# Mutating a minibinder against a thiamine pyrophosphate-binding protein

The target was a thiamine pyrophosphate-binding protein from Actinomycetes, or possibly one domain of it, and the binder was a 76-residue minibinder. Every structure and binding outcome here is a prediction from a modeled interface, not a measurement.

Target sequence: MSTTLTLAERLRGAGFDCALGVPDSHLTTLIDHLDQAMPVHLAPREDAAVAAAVGMSIAGGRPLLFMKNAGLFTTGDALTSLAADAAVPLALLVGWAGTGTDRLPHHTVTGERTTDFLTGLGVAWSTPDRTGDLDTWFSAHRDTGRHCALLIQPGGLH

Starting design: MKKIPEKFRKIAEELFDEPVSEDEIDVVGLSNPDLYEPTDIEIKIRGEKLTVNIPPGHLAIYYKGKVKSIPLSEVN

Structure prediction before any mutation:
């Protein structure tokens, strides 16, 4: 058997003590695997998840946020306002609808603009095939005070 | 295990009106101060599932099966 690590195994080794977010069909299997290793918390909306993660972070916790890219678009205020007040860098796992195998027409614009949105907010972003070790990648951005997001395409790793 | 900053242990002693050790508490959320209504969050903590109602701008602290909240302005 190959010893190549799955994305779930890579995330479990990245130093998070819980995951928190809004359920998304593109992330379901991945989050189910994380639930085996850490508490998974649910928020009613993506901006609420961000605020709760800020609270956990100021108390020394290391939450991993999860949401779909459409929900990410609602978090701009929480990410920028709360970051200014609390000075806590956050880590996000974002389902990248409208890319990969997801060809639904109403997802296409959000899929194409997800990286522009992250860049405009000053959020570092990457895909699982470009980060190398995830603990190292997430820690580097945390250590420089920058939010970071890992984008997960439907139907596979990119 | 992450060690919770001492100020949160002291806040918990005031909120729960009894001595508290740091390994008995968790900070379980915050609600955005720009909201108009409390936010409910489902948490999984110490083998339990709880729904926590957090008023806008409040920090929520768990202790021995109970959750109480305090305005974020009082944390500093």
């Amino acid at each position: 058997m190959s010893t190549t690590l799955t994305l779930a195994e890579r995330l479990r080794g990245a130093g998070f003590d819980c995951a928190l977010g809004v359920p998304d069909s593109h992330l379901t299997t991945l989050i189910d695997h994380l639930d085996q290793a850490m508490p998974v918390h649910l928020a009613p909306r993506e901006d609420a998840a961000v605020a709760a993660a800020v609270g956990m972070s100021i108390a020394g916790g290391r939450p991993l946020l999860f949401m779909k890219n459409a929900g990410l678009f609602t978090t701009g205020d929480a990410l920028t306002s709360l970051a200014a007040d609390a000075a806590v860098p956050l880590a996000l796992l974002v389902g990248w609808a409208g890319t990969g195998t997801d060809r639904l027409p109403h997802h296409t614009v959000t899929g194409e603009r997800t990286t522009d949105f992250l860049t405009g907010l000053g959020v570092a972003w990457s895909t699982p095939d470009r980060t190398g070790d995830l603990d190292t990648w997430f820690s580097a951005h945390r250590d420089t005070g920058r939010h970071c997001a890992l984008l997960i395409q439907p139907g596979g790793l990119h | 295990m992450k060690k919770i900053p001492e100020k949160f242990r002291k806040i918990a002693e005031e909120l729960f009106d009894e001595p508290v050790s740091e390994d008995e508490i968790d900070v379980v959320g915050l609600s955005n101060p720009d909201l108009y209504e409390p936010t409910d969050i489902e948490i999984k903590i110490r083998g339990e599932k709880l729904t926590v109602n957090i008023p806008p701008g409040h920090l929520a602290i768990y202790y021995k099966g109970k959750v109480k909240s305090i305005p974020l302005s009082e944390v500093n």

The starting design sat across a target helix and a neighboring target strand. On the binder's first strand, Leu30 made a backbone hydrogen bond with target Ala52 and lay against target Val54 and Gly55. Binder Pro5, Phe8, Val27 and Leu59 gathered farther along that helix, around target Gly55, Ile58 and Ala59.

The binder's second strand made backbone hydrogen bonds from Glu42 to target Leu42 and from Lys44 to target His41. Lys44 also formed a salt bridge with target Asp35, while Thr39 rested on target Pro44 and Ile43 on target His41. Throughout, residues belong to the binder unless marked as the target's.

## Variant 1

The sequence containing Pro5→Ala, Leu30→Tyr, Asn32→Tyr and Pro33→Met was predicted to bind far more loosely than the start, which remained the working design. Pro5 had rested on target Ala59, and Leu30 on target Val54 and Gly55. Two tyrosines may have crowded the helix, but the model offered no reliable placement to check.

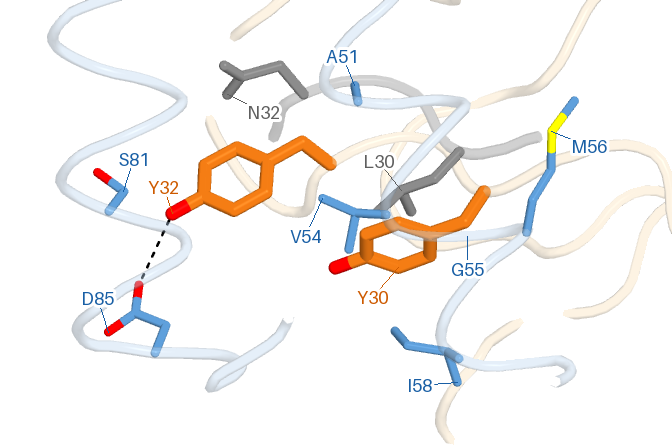
Leu30→Tyr and Asn32→Tyr near target Ala51, Val54 and Gly55, with old side chains gray, new ones orange and target residues blue. Dashes in these pictures mark polar contacts in a single prediction; a bond that most other predictions lack is treated as absent in the text.

## Variant 2

Here's the takeaway for Gly29→Ala with Leu30→Met: predicted binding improved. The new methyl of Ala29 settled against target Ala52. Met30 kept leucine's contacts and also reached target Leu82, as a longer, flexible hydrophobic chain can. Nearby, Val28 gained a backbone hydrogen bond with target Met56 and replaced Val27 against target Ala59. Either mutation could have been responsible, and both entered the working design.

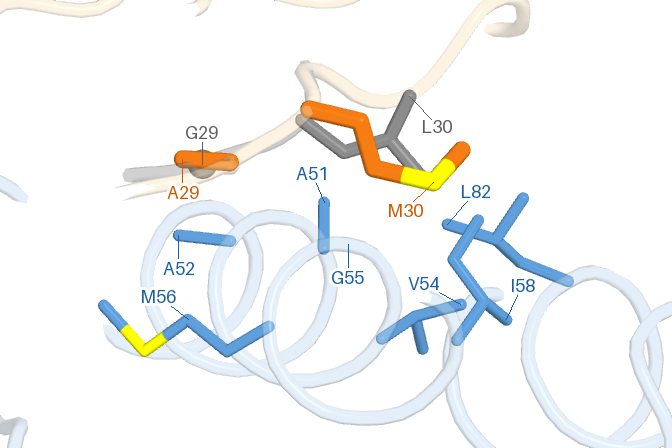
Gly29→Ala and Leu30→Met beside target Ala52, Val54, Gly55 and Leu82.

## Variant 3

The predicted outcome of Lys3→Phe, Ala29→Asn, Pro33→Val and Glu37→Tyr was a large loss of engagement, and they were dropped. The binder could not be placed with confidence. Ala29 and Pro33 had made nonpolar contacts with target Ala52 and Leu82, respectively, so a polar amide at position 29 was one plausible culprit.

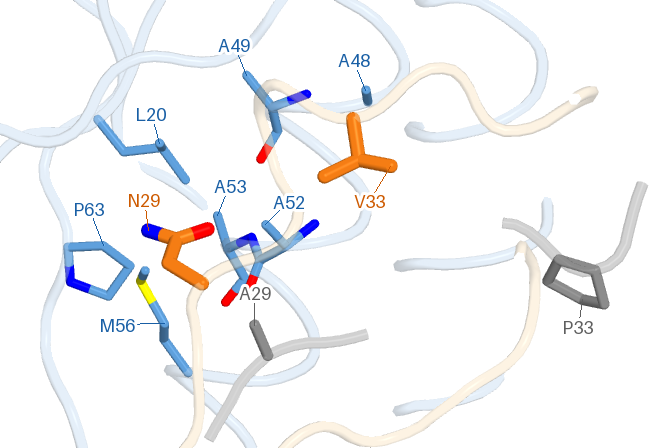
Ala29→Asn and Pro33→Val laid onto the earlier design's pose, near target Ala48, Ala52 and Met56.

## Variant 4

The thing to know about Asn32→Arg with Lys44→Trp is that the pair greatly weakened the predicted interaction. No dependable arrangement emerged, and neither was kept. Tryptophan could not replace lysine's salt bridge to target Asp35, and arginine may have brought an unwelcome charge to where Asn32 had touched target Leu82.

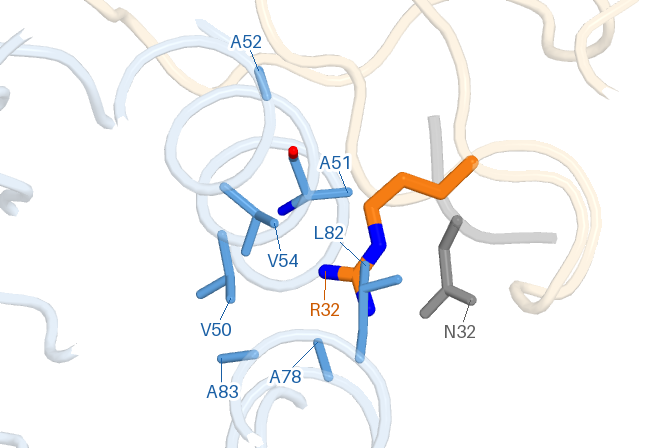
Asn32→Arg overlaid on the earlier design's pose, with target Ala51, Ala78 and Leu82.

## Variant 5

The sequence containing Pro5→Phe, Ser31→Thr, Pro33→Ala and Ile41→Glu was modeled as binding far more loosely and was discarded. Its position on the target was uncertain. Ile41 had covered target Ala43 and Ala52, whose methyl groups would offer a carboxylate nothing, though replacing the prolines against target Ala59 and Leu82 may also have hurt.

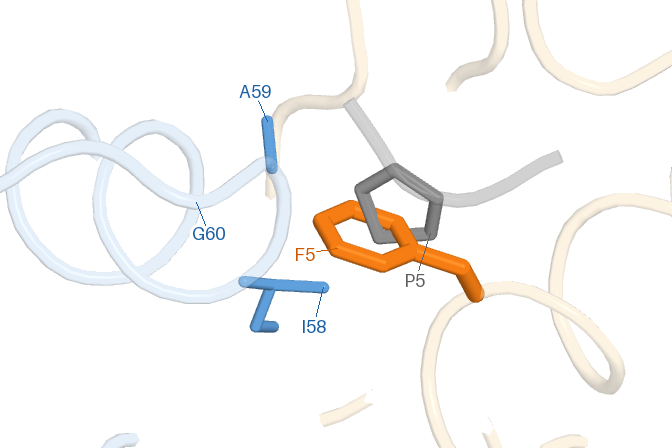
Pro5→Phe beside target Ile58, Ala59 and Gly60.

## Variant 6

For Lys2→Arg with Thr39→Val, the takeaway was better predicted binding, and both were carried forward. Valine lay against target Pro44 and Ala48 just as threonine had, and trading a hydroxyl for a methyl plausibly suited that nonpolar patch. Lys2 had grazed target Ala59 and Gly60, whereas Arg2 made no persistent contact. Neither mutation was tested alone.

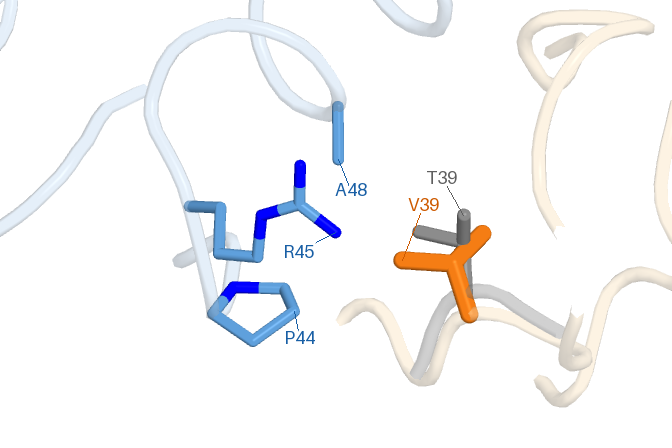
Thr39→Val with target Pro44, Arg45 and Ala48.

## Variant 7

The computed outcome of Ala29→Gly with Met30→Leu was a loss of engagement, so the working design kept Ala29 and Met30. Without its methyl, residue 29 only brushed target Ala52, and Val28 lost its hydrogen bond with target Met56. Leu30 still covered the helix and reached target Leu82, suggesting that the cost lay in how the neighboring stretch of strand sat.

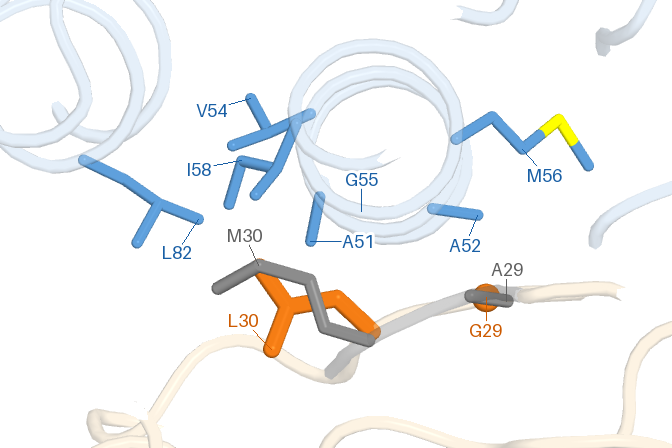
Ala29→Gly and Met30→Leu near target Ala52, Gly55, Met56 and Leu82.

## Variant 8

What mattered about Asn32→Ile with Lys44→Ser was that they weakened the predicted interaction, and neither was retained. Ile32 fitted against target Asp47, Ala51 and Leu82, making fuller contact than asparagine had. Ser44 preserved the backbone bond to target His41 but gave up the salt bridge to target Asp35. That loss, along with Val28's bond to target Met56, may have outweighed the added packing.

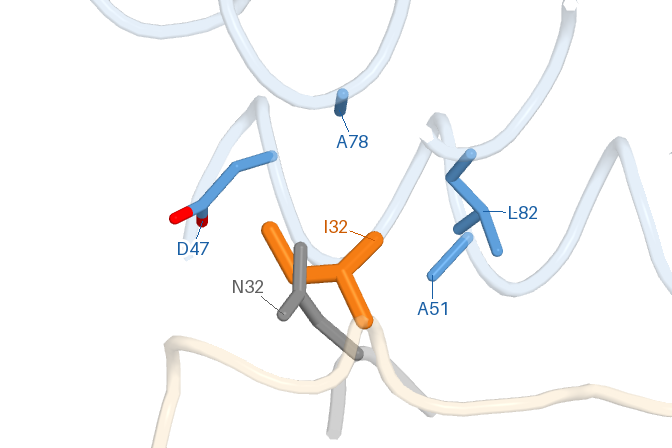
Asn32→Ile among target Asp47, Ala51, Ala78 and Leu82.

## Variant 9

The sequence carrying Phe8→Tyr, Pro33→Lys, Ile41→Lys and Glu42→Asp was expected to bind much more loosely and was set aside. The model found no convincing way to seat it. Phe8 had lain on target Ile58 and Ala59, and Ile41 on target Ala43, so the added hydroxyl and charge may have been poor matches for those nonpolar surfaces.

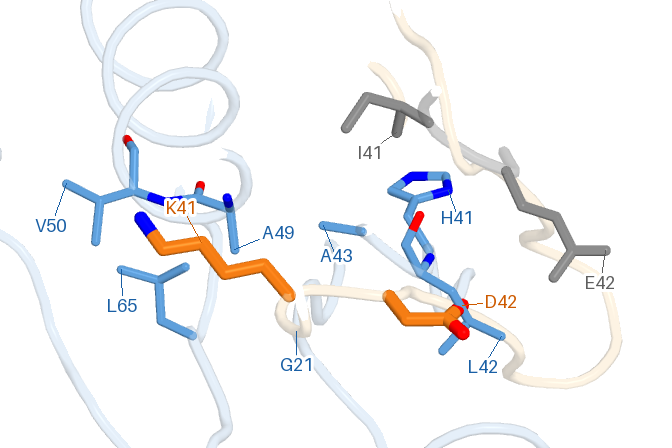
Ile41→Lys and Glu42→Asp laid onto the earlier design's pose, beside target His41, Leu42 and Ala43.

## Variant 10

Here's the takeaway for Met30→Trp with Ile43→Leu: predicted binding deteriorated, and the working design stood. Trp30 kept methionine's contacts and added target Ala51, while Leu43 rested on target His41 as isoleucine had. Ile41 did come away from target Ala43, but the contacts gave no clear explanation.

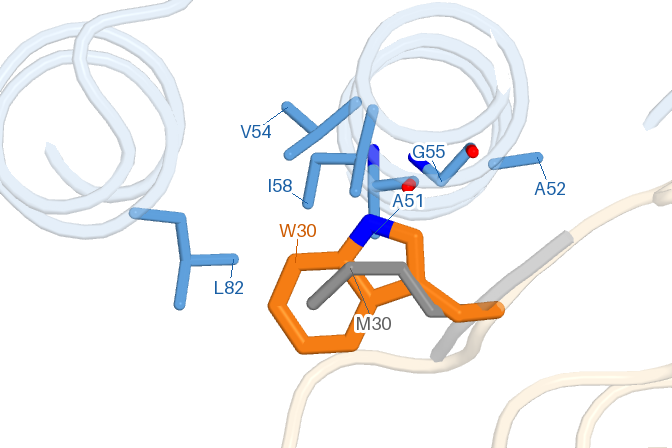
Met30→Trp with target Ala51, Val54, Gly55 and Leu82.

## Variant 11

The modeled result of Ala29→Arg with Glu42→Asp was a large loss of engagement, and both were rejected. There was no trustworthy complex to inspect. Arginine probably could not fit where alanine's methyl had met target Ala52. Aspartate, a poor strand former, might also have disturbed the backbone pairing with target Leu42.

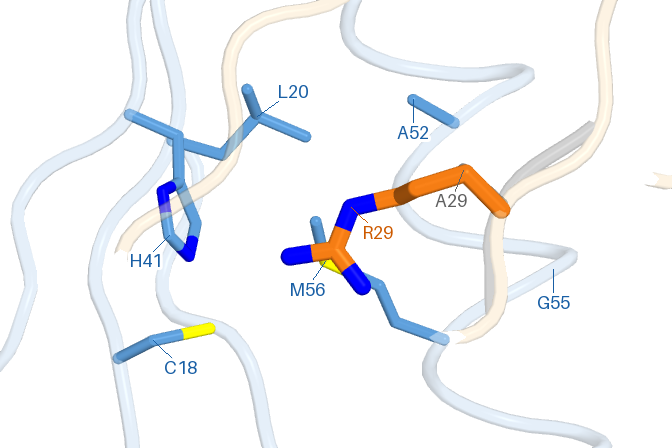
Ala29→Arg superimposed on the earlier design's pose, near target Leu20, His41, Ala52 and Met56.

## Variant 12

The thing to know about Ile41→Phe with Lys44→Arg is that they sharply weakened the predicted interaction, so neither went forward. Phe41 kept the contact with target Ala43 and spread onto target Pro44, Ala48 and Ala52. Arg44 retained both the salt bridge to target Asp35 and the backbone bond to target His41. These contacts did not explain the loss, a reminder that touching more residues need not mean fitting better.

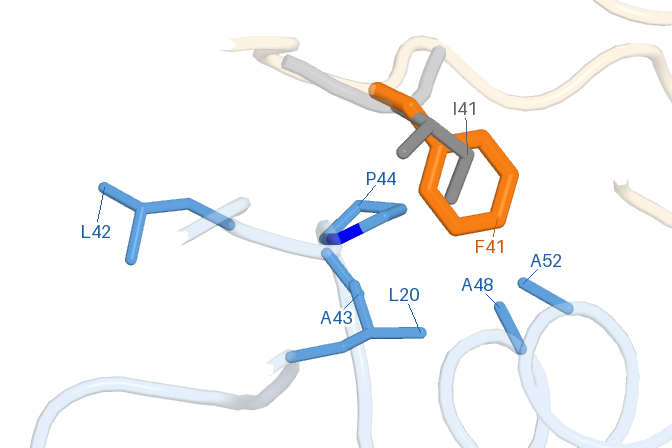
Ile41→Phe among target Ala43, Pro44, Ala48 and Ala52.

## Variant 13

The sequence containing Pro5→Trp, Asp34→Lys, Glu42→Asn and Lys44→Gln was predicted to bind far more loosely and was not kept. Its placement was unresolved. Lys34 might have relieved the repulsion between Asp34 and target Asp77, but Gln44 removed the charge that paired with target Asp35, and Trp5 added considerable bulk where proline had met target Ala59.

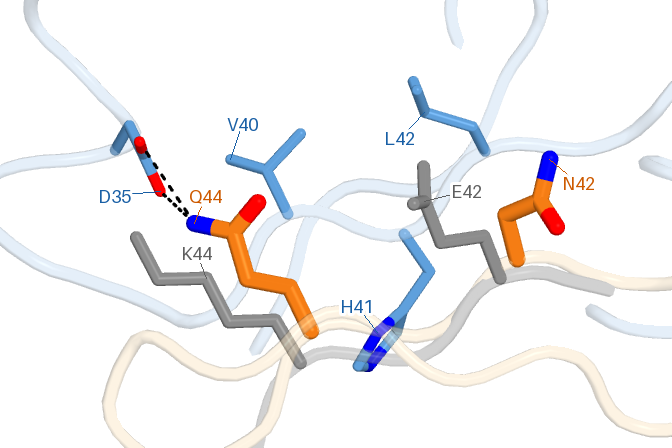
Lys44→Gln and Glu42→Asn near target Asp35, His41 and Leu42.

## Variant 14

For Ala12→Val, Met30→Leu, Pro33→Leu and Glu42→Arg, the takeaway was much better predicted binding, and all four joined the working design. Pro33 had only skimmed target Leu82, whereas Leu33 nestled against both target Ala51 and Leu82.

The first strand also shifted register. The backbone bond with target Met56 passed from Val28 to Ala29, and that with target Ala52 from residue 30 to Ser31, which also bonded to the backbone of target Ala51 and Gly55. Leu30 now faced target Ala52 and Met56. Arg42 kept the pairing with target Leu42, and residue 12 still made no lasting contact. The new packing and register probably drove the gain, though no single mutation could be credited.

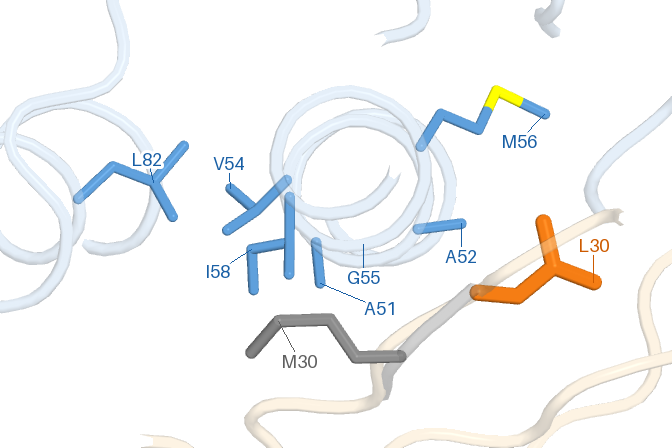
Met30→Leu beside target Ala52, Gly55, Met56 and Leu82.

## Variant 15

The predicted outcome of Leu30→Phe, Ser31→Phe, Ile41→Thr and Lys44→Leu was a steep loss of engagement, leaving the working design unchanged. No credible bound position was found. Both strands probably suffered, since the first lost serine's hydroxyl beside the helix, and the second lost hydrophobic bulk over target Ala43 and the charge facing target Asp35.

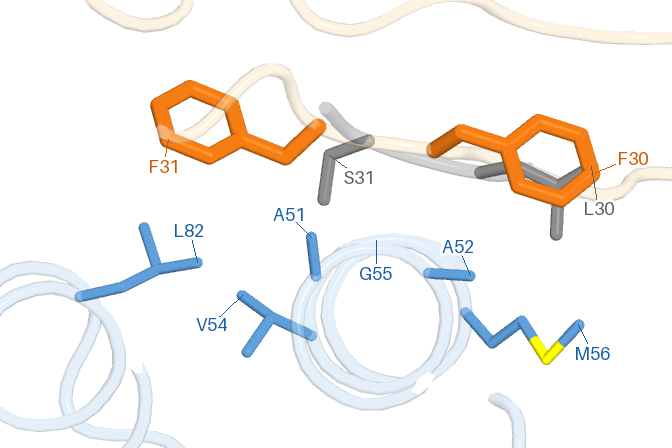
Ser31→Phe and Leu30→Phe near target Ala51, Ala52, Gly55 and Met56.

## Variant 16

The point about Ser31→Gln with Leu59→Ile was that they weakened the modeled interaction, and both were dropped. Gln31 kept the backbone bond with target Ala52 but lost serine's hydrogen bonds to target Ala51 and Gly55, perhaps being too long to reproduce them. Ile59 drew back from target Gly55, and Val75 lost touch with target Ile58.

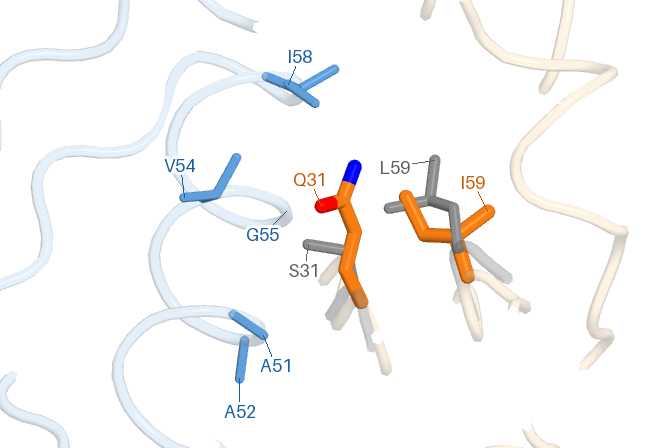
Ser31→Gln and Leu59→Ile with target Ala51, Ala52, Gly55 and Ile58.

## Variant 17

The sequence containing Ala29→Gly, Leu35→Ser, Tyr36→Asp and Ile54→Val was predicted to bind more tightly and became the working design. Gly29 kept the backbone bond with target Met56. Alanine's methyl had already left target Ala52 in the register shift, which may have made it dispensable. The other three positions made no sustained contact before or after, and Leu30 came off target Ala52, so the contacts left the gain unexplained.

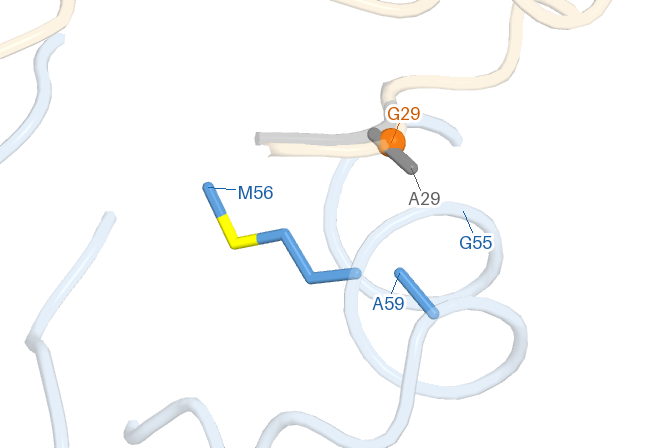
Ala29→Gly beside target Gly55, Met56 and Ala59.

## Variant 18

Here's the takeaway for Pro5→Tyr with Ser31→Val: predicted binding deteriorated greatly, and neither was adopted. Val31 lay against target Ala51 and Gly55 but had no hydroxyl to bond with their backbone. Tyr5 touched target Ile58 in place of target Ala59, while Val75 lost its own contact with target Ile58. Either disturbance could have contributed.

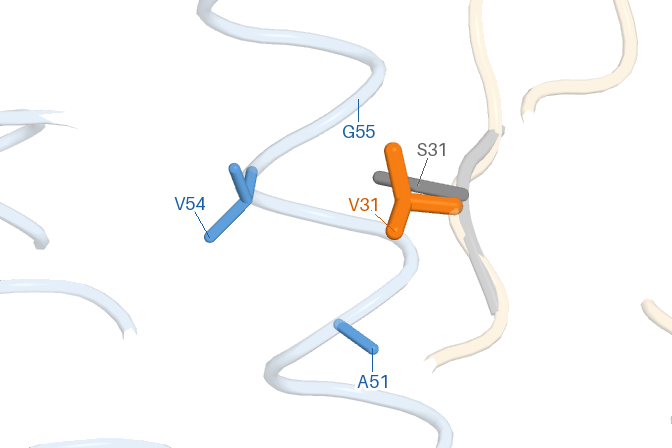
Ser31→Val with target Ala51, Val54 and Gly55.

## Variant 19

The computed outcome of Leu30→Ile with Ser31→Phe was a loss of engagement, and the pair was discarded. Residue 30 moved from target Met56 to target Ala52. Phe31 spread over target Ala51, Val54, Gly55 and Ile58 but made none of serine's hydrogen bonds, and Val75 again left target Ile58. The extra nonpolar cover apparently did not compensate.

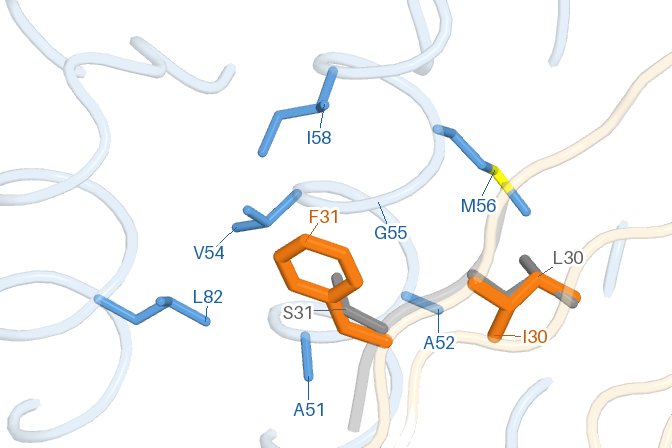
Ser31→Phe and Leu30→Ile near target Ala51, Ala52, Gly55 and Met56.

## The best design and what this target wants

The best design was variant 17, with a confidently modeled interface and far better predicted binding than the start. It carried Lys2→Arg, Ala12→Val, Pro33→Leu, Leu35→Ser, Tyr36→Asp, Thr39→Val, Glu42→Arg and Ile54→Val, with positions 29 and 30 back at their original residues.

Final sequence: MRKIPEKFRKIVEELFDEPVSEDEIDVVGLSNLDSDEPVDIRIKIRGEKLTVNVPPGHLAIYYKGKVKSIPLSEVN

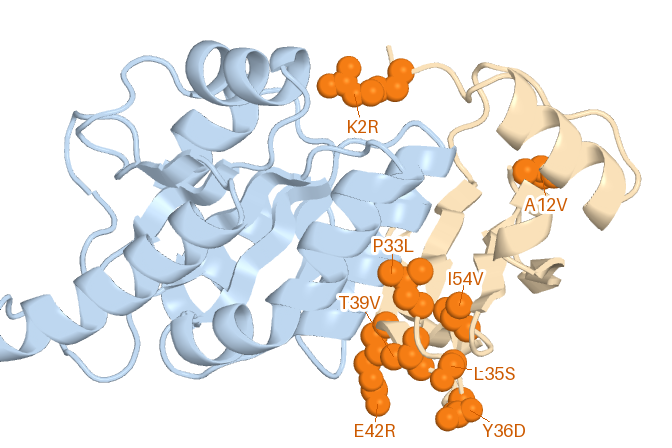
The whole final complex, with the target pale blue, the binder pale orange and side chains that differ from the start as orange spheres.

Along the target helix, the predictions favor a close-lying strand. In the final register, that means a small residue at 29 bonding through its backbone to target Met56, leucine at 30, and serine at 31 to hydrogen-bond with the helix backbone. Nonpolar contacts flank it, with Leu33 on target Ala51 and Leu82, and Pro5 and Phe8 around target Ala59.

Along the target strand, they favor modest hydrophobic side chains, with Val39 on target Pro44 and Ile41 on target Ala43 and Ala52, and lysine at 44 opposite target Asp35. Position 42 pairs through its backbone and accepted either glutamate or arginine.

They disfavor large or polar residues at 29, aromatics at 30, and replacing Pro5, Ser31, Ile41 or Lys44. Every variant with such a change lost predicted binding, although each carried other mutations too, so these preferences remain inferences.